# A nanobody against a bacterial DUF4242 protein

A lone phenylalanine supplies the only aromatic ring at this site on the target, a bacterial DUF4242 domain-containing protein. Around it lie loops and helices rich in small or aliphatic residues, along with a few charges. Every structure and binding effect described here is computed, and none is measured.

Target sequence: MHRYMVVRTFPAGALAGLDAAGKKAVNKCNSTHNVKWVYSYANADKTKTFCIYEGPNEQAIRDAAASNKIPVDDIIEIPVVLKPK

Starting nanobody: EVQLVESGGGLVQPGGSLRLSCAASGRTSSVAVYAWFRQAPGQEREFVAGIRVIGGTTLYADSVRGRFTNSRDNSKNTLYLQMNSLRAEDTAVYYCAADPDPKFHFFFLPRSVDYWGQGTLVTVSS

Computed backbone of the complex, before any changes:
């Protein structure tokens, strides 16, 4: 399992469906690709997201995105953790 | 096939109210999600409000939450959007949308929508 960051751009309002039910559906979809959503950061209007995943390879991350029908601007493998201490 | 016909658009003053209707016909039993989108001049179509058929969950874009109310009358296959406290930035063509995929619309992307109405114009101007 490897760690990836995915950059995405959304039109305004696109994330309104990501309530508890929506998150559960996304996690179930991701699990069929052996992909685990860890967490995401977004800008204030939720039109730009930086999503952290664990998965077997980059293609699995792309396949999970395609199955969820969400955009991918970039996928970057981020195996190194830089801590302030 | 699902056909969607919007009505109720018009000219309204800032702070005013307007109710949009969307009559759905055809294979409506297959629809999993109904939604309203809007498009202002020079902008992309954006999600406004939605309702999941199973469970009846209503969903709102942050820009309209607390001002707009989405509802559905199952007996008439009609969707309503009650728009209160209207602002100039609410000026747009409003579209009714429908999709049969129950996993769909956790991410409300216009390009993923199966069925659109022709739209109804709402103008908010003093």
């Amino acid at each position: 399992m490897h760690r990836y960051m995915v950059v995405r751009t959304f039109p305004a309002g696109a994330l309104a469906g990501l309530d508890a039910a929506g998150k559960k559906a996304v996690n179930k979809c991701n699990s069929t690709h052996n992909v685990k959503w860890v967490y995401s950061y977004a800008n204030a209007d939720k039109t730009k997201t930086f999503c952290i995943y664990e998965g077997p390879n980059e293609q699995a991350i792309r396949d999970a995105a395609a199955s969820n029908k969400i955009p991918v601007d970039d996928i970057i493998e981020i195996p190194v953790v830089l801590k302030p201490k | 096939e699902v056909q969607l016909v919007e009505s109720g658009g018009g000219l309204v003053q800032p702070g005013g109210s307007l109710r949009l209707s969307c009559a759905a016909s055809g294979r409506t039993s297959s629809v999993a999600v109904y939604a309203w989108f809007r498009q202002a001049p020079g902008q992309e179509r954006e999600f406004v409000a939605g309702i999941r058929v199973i469970g009846g969950t209503t969903l709102y874009a942050d820009s309209v939450r607390g001002r707009f109310t989405n509802s559905r009358d199952n007996s008439k296959n009609t969707l309503y959007l009650q728009m209160n406290s209207l602002r100039a930035e609410d000026t747009a063509v409003y579209y009714c949308a429908a999709d049969p995929d129950p996993k769909f619309h956790f991410f409300f992307l216009p390009r993923s929508v199966d069925y659109w109405g022709q739209g109804t114009l709402v103008t908010v101007s003093s």

Numbering is sequential along each chain and follows no antibody scheme. All mutations are in the binder, and each candidate is compared with its parent, the best design so far.

At the start, the binder's CDR3 lays Phe106, Phe107, Phe108 and Leu109 across the site. Binder residues Arg52, Asp62 and Asp101 form salt bridges with the target's Asp19, Lys46 and Lys69, respectively.

## The CDR3 aromatics and CDR2

Relative to the parent, is a candidate with Arg52 to Thr in CDR2 and Phe108 to Trp in CDR3 predicted to bind more tightly or more loosely? Far more loosely. Threonine gives up arginine's salt bridge to target Asp19 and its hydrogen bond to the Gly17 backbone. Tryptophan keeps a backbone hydrogen bond with target Ala14, but packs against that residue instead of Ala16 and Gly17. Either mutation could be responsible.

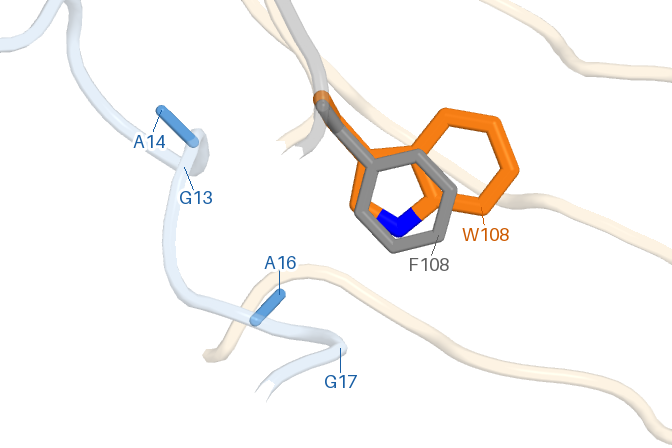
Phe108 to Trp near target Ala14, Ala16 and Gly17, with the old side chain gray, the new one orange and target residues blue. In every panel, a dashed line is a polar contact in that particular model; the text follows the consensus of the predictions, so the two can differ.

Tighter or looser predicted binding after Leu59 to Ile in CDR2 and Phe107 to His in CDR3? Much looser, with no reliable placement on the target. Leu59 only grazes the surface, whereas Phe107 nestles among target Phe10, Leu15, Leu18, Val26 and Ile70. Polar histidine seems ill suited to that hydrophobic patch, although the pair cannot establish the cause.

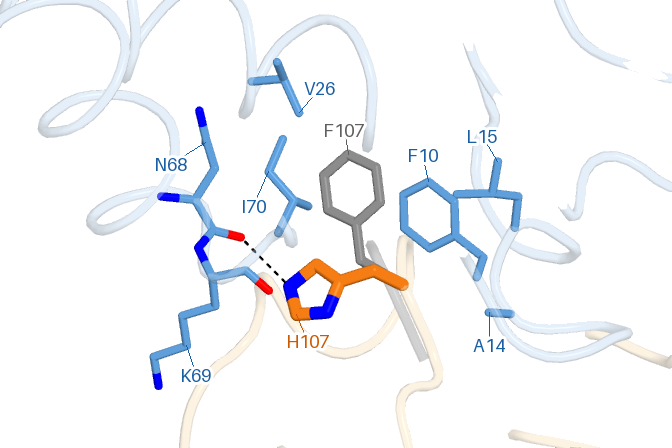
Phe107 to His beside target Phe10, Leu15, Val26 and Ile70.

Suppose Phe108 to Gln were present. Would the nanobody be predicted to bind more poorly? Yes, far more poorly, and its position becomes uncertain. Glutamine could still offer the backbone hydrogen bond to target Ala14, so the loss probably reflects the missing ring over Ala16 and Gly17.

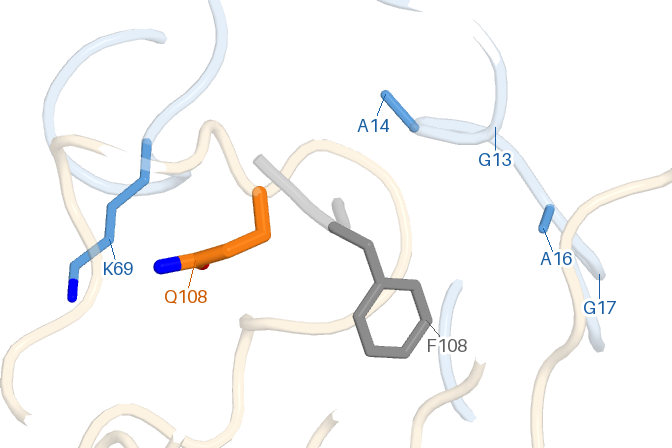
Phe108 to Gln near target Ala14, Ala16 and Gly17.

Is the Phe106 to His candidate a tighter or a looser binder in the prediction? A much looser one, again without a dependable pose. Phe106 rests on Gly22 and Ala25 of a target helix, where tiny residues leave room for a broad ring. A smaller, more polar ring may cover this surface less well.

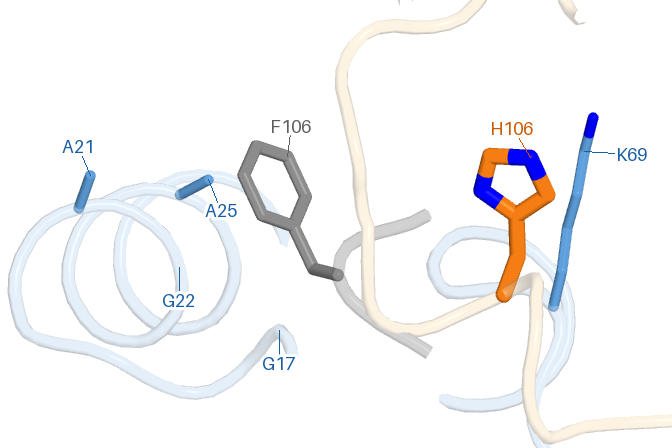
Phe106 to His, overlaid on the parent's pose, near target Ala21, Gly22 and Ala25.

Is binding expected to tighten or loosen after Leu59 to Ile with Phe106 to Glu? It loosens greatly. Ile59 packs against target Ala16 and Glu106 still reaches Gly22 and Ala25, while binder Phe104 leaves target Lys69 and binder Phe107 leaves Phe10. A charge on a nonpolar helix face is plausibly costly, but neither mutation is isolated.

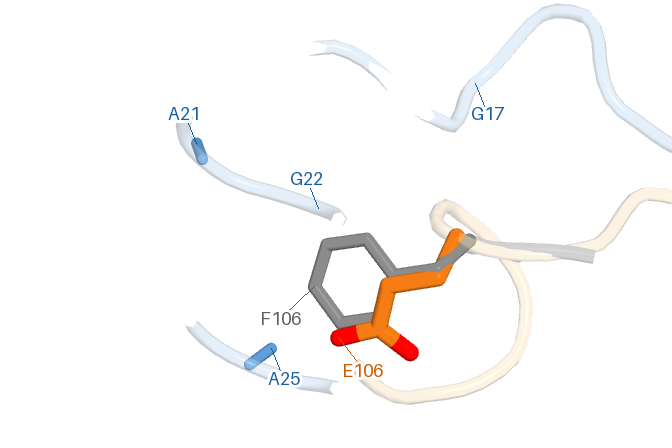
Phe106 to Glu beside target Ala21, Gly22 and Ala25.

## The flanks of the CDR3 hydrophobic stretch

Suppose CDR3 carried Leu109 to His and Arg111 to Asn. Would predicted binding suffer? Yes, severely. Leucine packs against target Phe10 and Pro11, whereas histidine touches Pro11 and Pro71 and misses Phe10. Asn111 loses arginine's light touch on target Lys69, Ile70 and Pro71. Poorer hydrophobic cover is one possible explanation.

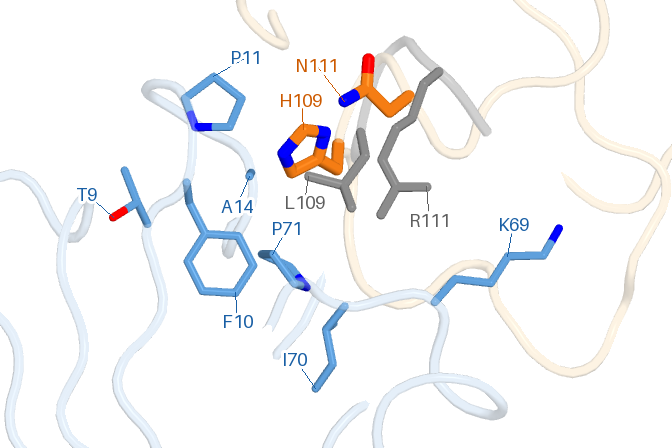
Leu109 to His and Arg111 to Asn near target Phe10, Pro11, Lys69 and Pro71.

Against the parent, do Phe104 to Val and Phe108 to Leu, both in CDR3, give a tighter or a looser modelled binder? A far looser one. Valine loses the ring's packing against target Lys69. Leucine keeps the Ala14 backbone bond and touches Ala14 and Ala16, but not Gly17. The binder's Asp62 also loses its salt bridge, so the cause is hard to assign.

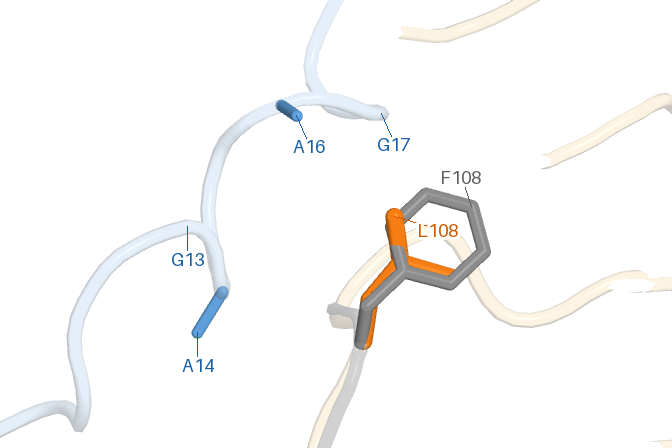
Phe108 to Leu near target Ala14, Ala16 and Gly17.

Tighter or looser computed binding after His105 to Leu in CDR3? Looser. Histidine has no lasting contact with the target, and leucine merely brushes Gly17. These contacts do not explain the decline.

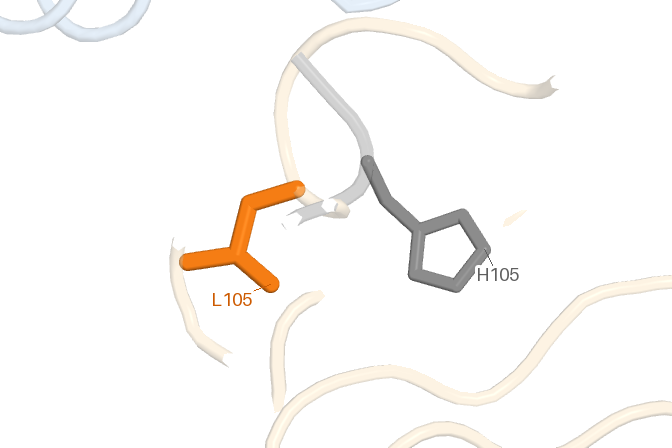
His105 to Leu, with no target residue close enough to be drawn.

Suppose Phe104 to Trp accompanied Phe108 to Leu. Would the model show a poorer binder? Yes, a poorer one. Tryptophan does not hold the contact with target Lys69, and Leu108 again sits on Ala14 and Ala16. The drop is smaller than with Val104, hinting that a large ring at 104 helps in some way, perhaps by supporting the loop.

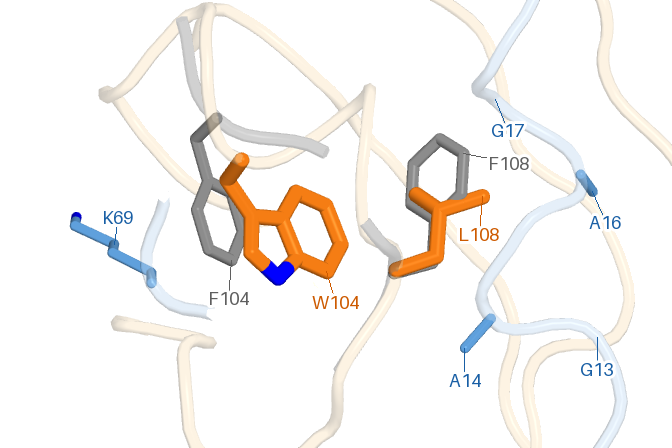
Phe108 to Leu and Phe104 to Trp near target Ala14, Ala16 and Lys69.

Compared with the parent, is a candidate with Phe106 to Glu and Leu109 to Ile expected to be tighter or looser? Far looser, and no convincing pose emerges. A charge replaces the ring on target Gly22 and Ala25, while the side chain against Phe10 and Pro11 changes its branching. Both Glu106 candidates fare badly, though each has a second mutation. The starting design remains the parent.

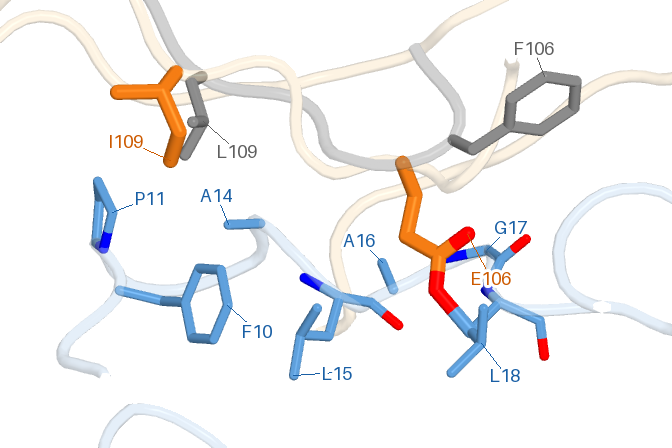
Phe106 to Glu and Leu109 to Ile near target Phe10, Pro11, Leu15 and Leu18.

## The edges near target Lys69 and Gly17

Tighter or looser predicted binding after Ser112 to Asn in CDR3? Tighter. Serine hardly reaches target Lys69, whereas the longer asparagine packs against it and hydrogen-bonds to its backbone. That seems to outweigh the lost contacts of binder Phe104 with Lys69 and binder Phe107 with Phe10. Asn112 is carried forward.

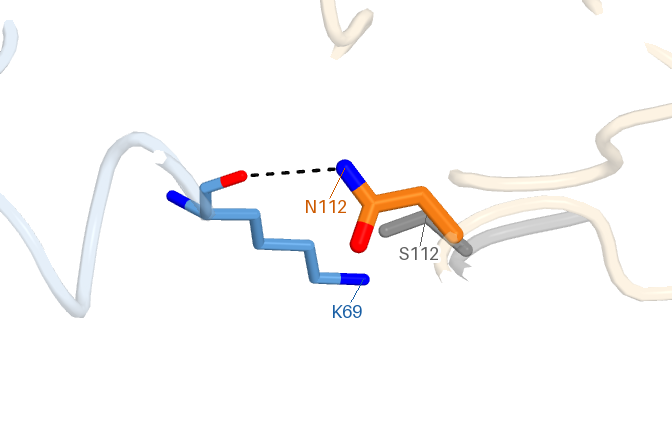
Ser112 to Asn beside target Lys69.

Suppose this new parent gained Arg52 to Asp and Phe106 to Tyr. Would its predicted binding weaken? No, it would strengthen. Asp52 forfeits the links to target Gly17 and Asp19, while Tyr106 adds Ala21 to its packing on Gly22 and Ala25. Elsewhere in the binder, Arg111 gains a hydrogen bond to the target's Ile70 backbone, Asp62 loses its salt bridge, and Phe108 slips off target Ala16 and Gly17. Neither mutation can be credited alone, and both are carried forward.

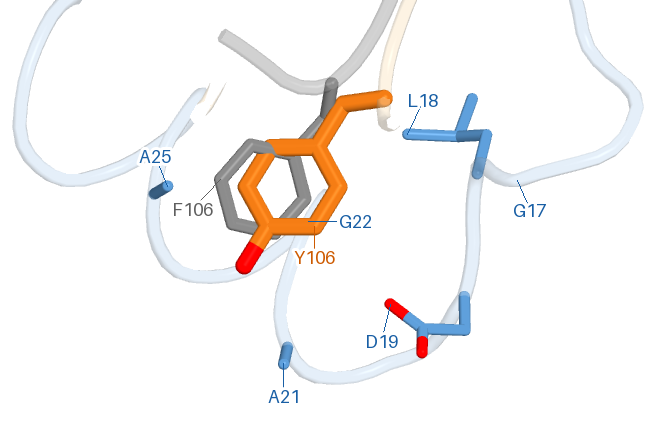
Phe106 to Tyr beside target Ala21, Gly22 and Ala25.

Relative to that parent, is the His105 to Ser candidate computed to be tighter or looser? Looser. Histidine now skims target Gly17 and Leu18, and serine skims only Gly17. Binder Lys103 gains a hydrogen bond to the target's Ser67 backbone, but binder Leu59 leaves Gly17. These small shifts offer no clear explanation.

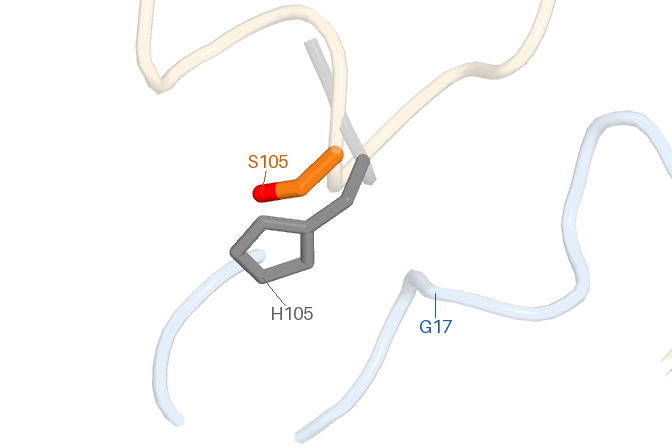
His105 to Ser near target Gly17.

## The hydrophobic patch around target Phe10

Does modelled binding tighten or loosen after Lys103 to Ala and Phe107 to Tyr, both in CDR3? It loosens greatly. Neither residue at 103 makes a steady contact here. Tyr107 keeps target Leu15, Leu18, Val26 and Ile70 and adds Phe10, while binder Tyr106 loses target Ala25. Touching more of the patch need not mean suiting it.

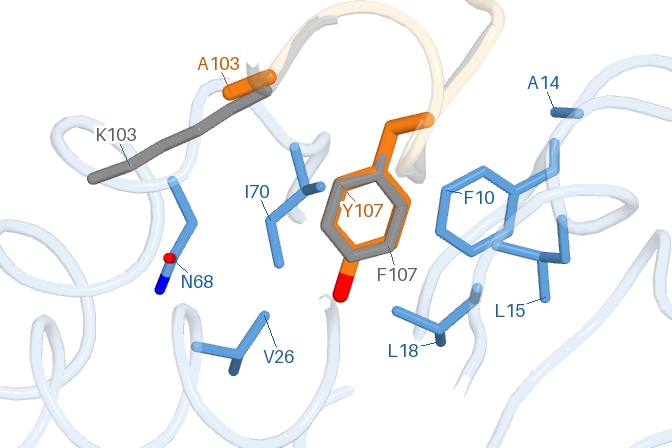
Phe107 to Tyr and Lys103 to Ala, with target Phe10, Leu15, Leu18, Val26 and Ile70.

Suppose Phe107 to Tyr were present alone. Would a poorer binder be predicted? Yes, a far poorer one, so this mutation is enough to cause a large loss. The ring keeps the same target neighbours, Leu15, Leu18, Val26 and Ile70. Its added hydroxyl probably crowds them or is buried without a good partner, consistent with the poor showing of polar His107.

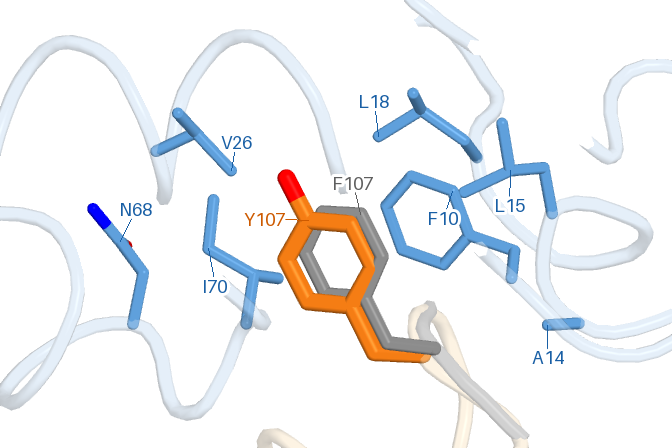
Phe107 to Tyr among target Leu15, Leu18, Val26 and Ile70.

Is a candidate with Phe108 to Ser and Leu109 to Met predicted to be tighter or looser than the parent? Much looser. Serine retains the backbone bond to target Ala14 but loses the packing against it. Methionine keeps Phe10 and Pro11 and extends to Ile70 and Pro71. The missing ring is a reasonable suspect, given the Gln108 result, but methionine may contribute.

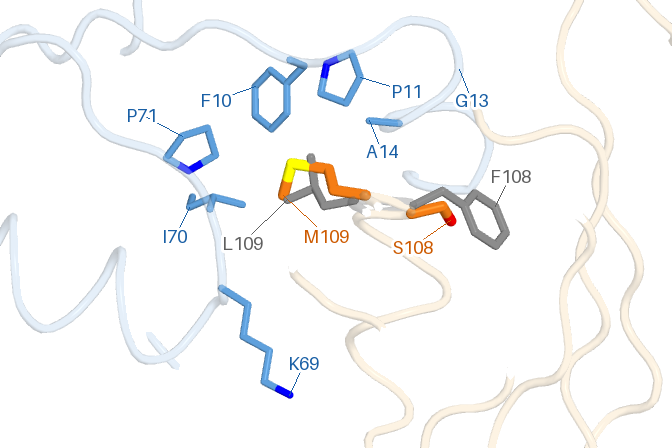
Leu109 to Met and Phe108 to Ser near target Phe10, Pro11, Ala14 and Pro71.

## The polar rim

Tighter or looser expected binding after Asp52 to Arg with His105 to Ser? Tighter. Arginine restores the salt bridge to target Asp19 and the hydrogen bond to Gly17, while Ser105 only grazes Gly17. Binder Asp62 regains target Lys46, Phe107 regains Phe10, and Lys103 bonds to the Ser67 backbone. Because Ser105 alone lowers predicted binding in this same parent, the gain points to Arg52. Both mutations are carried forward.

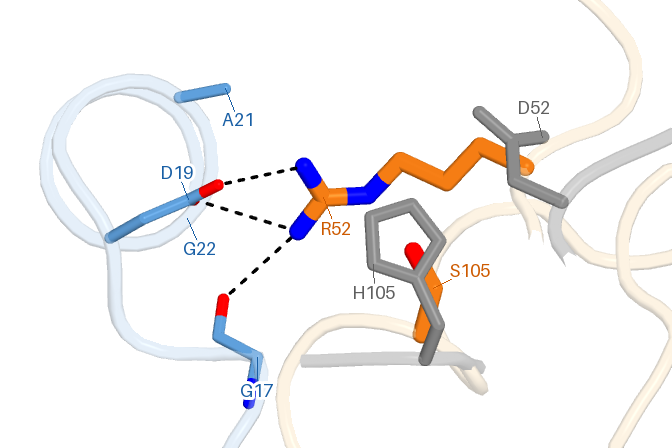
Asp52 to Arg and His105 to Ser near target Gly17 and Asp19.

Suppose Asn112 to Ile followed. Would predicted binding be poorer? Yes, poorer. Isoleucine still packs against target Lys69, but its side chain cannot hydrogen-bond to the backbone. Together with the serine comparison, this suggests that position 112 needs both reach and a polar tip. Asn112 stays.

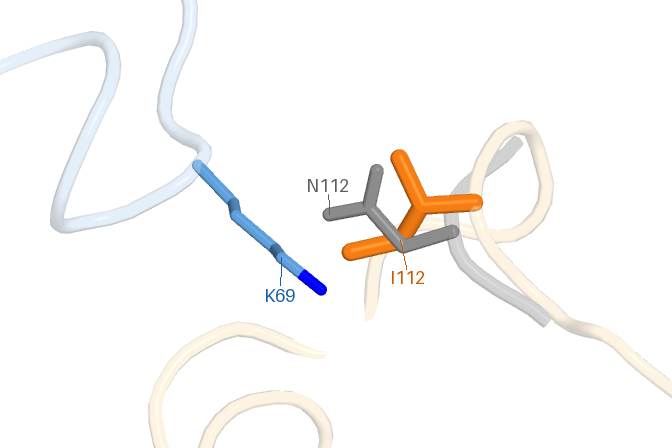
Asn112 to Ile beside target Lys69.

## The whole interface

The best design carries His105 to Ser, Phe106 to Tyr and Ser112 to Asn, with Arg52 restored. It is predicted to bind far better than the starting nanobody, and its modelled interface is confident.

Final sequence: EVQLVESGGGLVQPGGSLRLSCAASGRTSSVAVYAWFRQAPGQEREFVAGIRVIGGTTLYADSVRGRFTNSRDNSKNTLYLQMNSLRAEDTAVYYCAADPDPKFSYFFLPRNVDYWGQGTLVTVSS

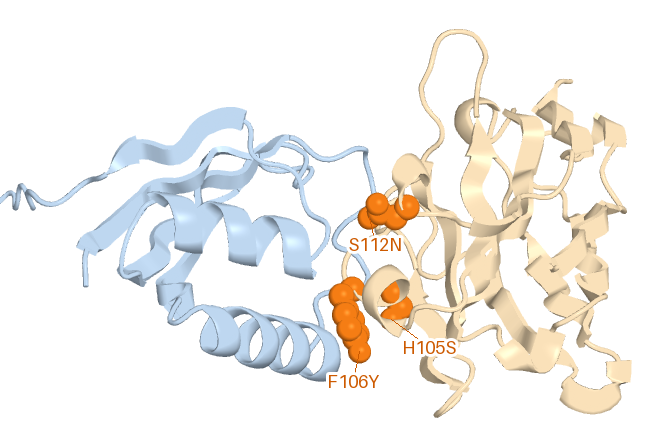
The final complex, with the target pale blue, the binder pale orange and side chains that differ from the start as orange spheres.

The predictions favor a hydrophobic CDR3 core. Binder position 107 suits phenylalanine, set among target Phe10, Leu15, Leu18, Val26 and Ile70. Position 108 does best as phenylalanine, with its backbone bonded to target Ala14. Position 106 suits phenylalanine or tyrosine over the target helix at Gly22 and Ala25. Leu109 covers target Phe10 and Pro11, though its replacements appear only in pairs.

At the rim, the predictions favor Arg52 facing target Asp19 and Asn112 bonding to the Lys69 backbone. The binder's Asp62 and Asp101 salt bridges and its framework packing through Glu46 and Phe47 are present in the final model but are never tested by mutation. Ser105 has no demonstrated benefit of its own.

The changes to avoid, according to these predictions, are a hydroxyl or polar ring at 107, histidine and probably an acid at 106, loss of the phenyl ring at 108, and a purely hydrophobic side chain at 112.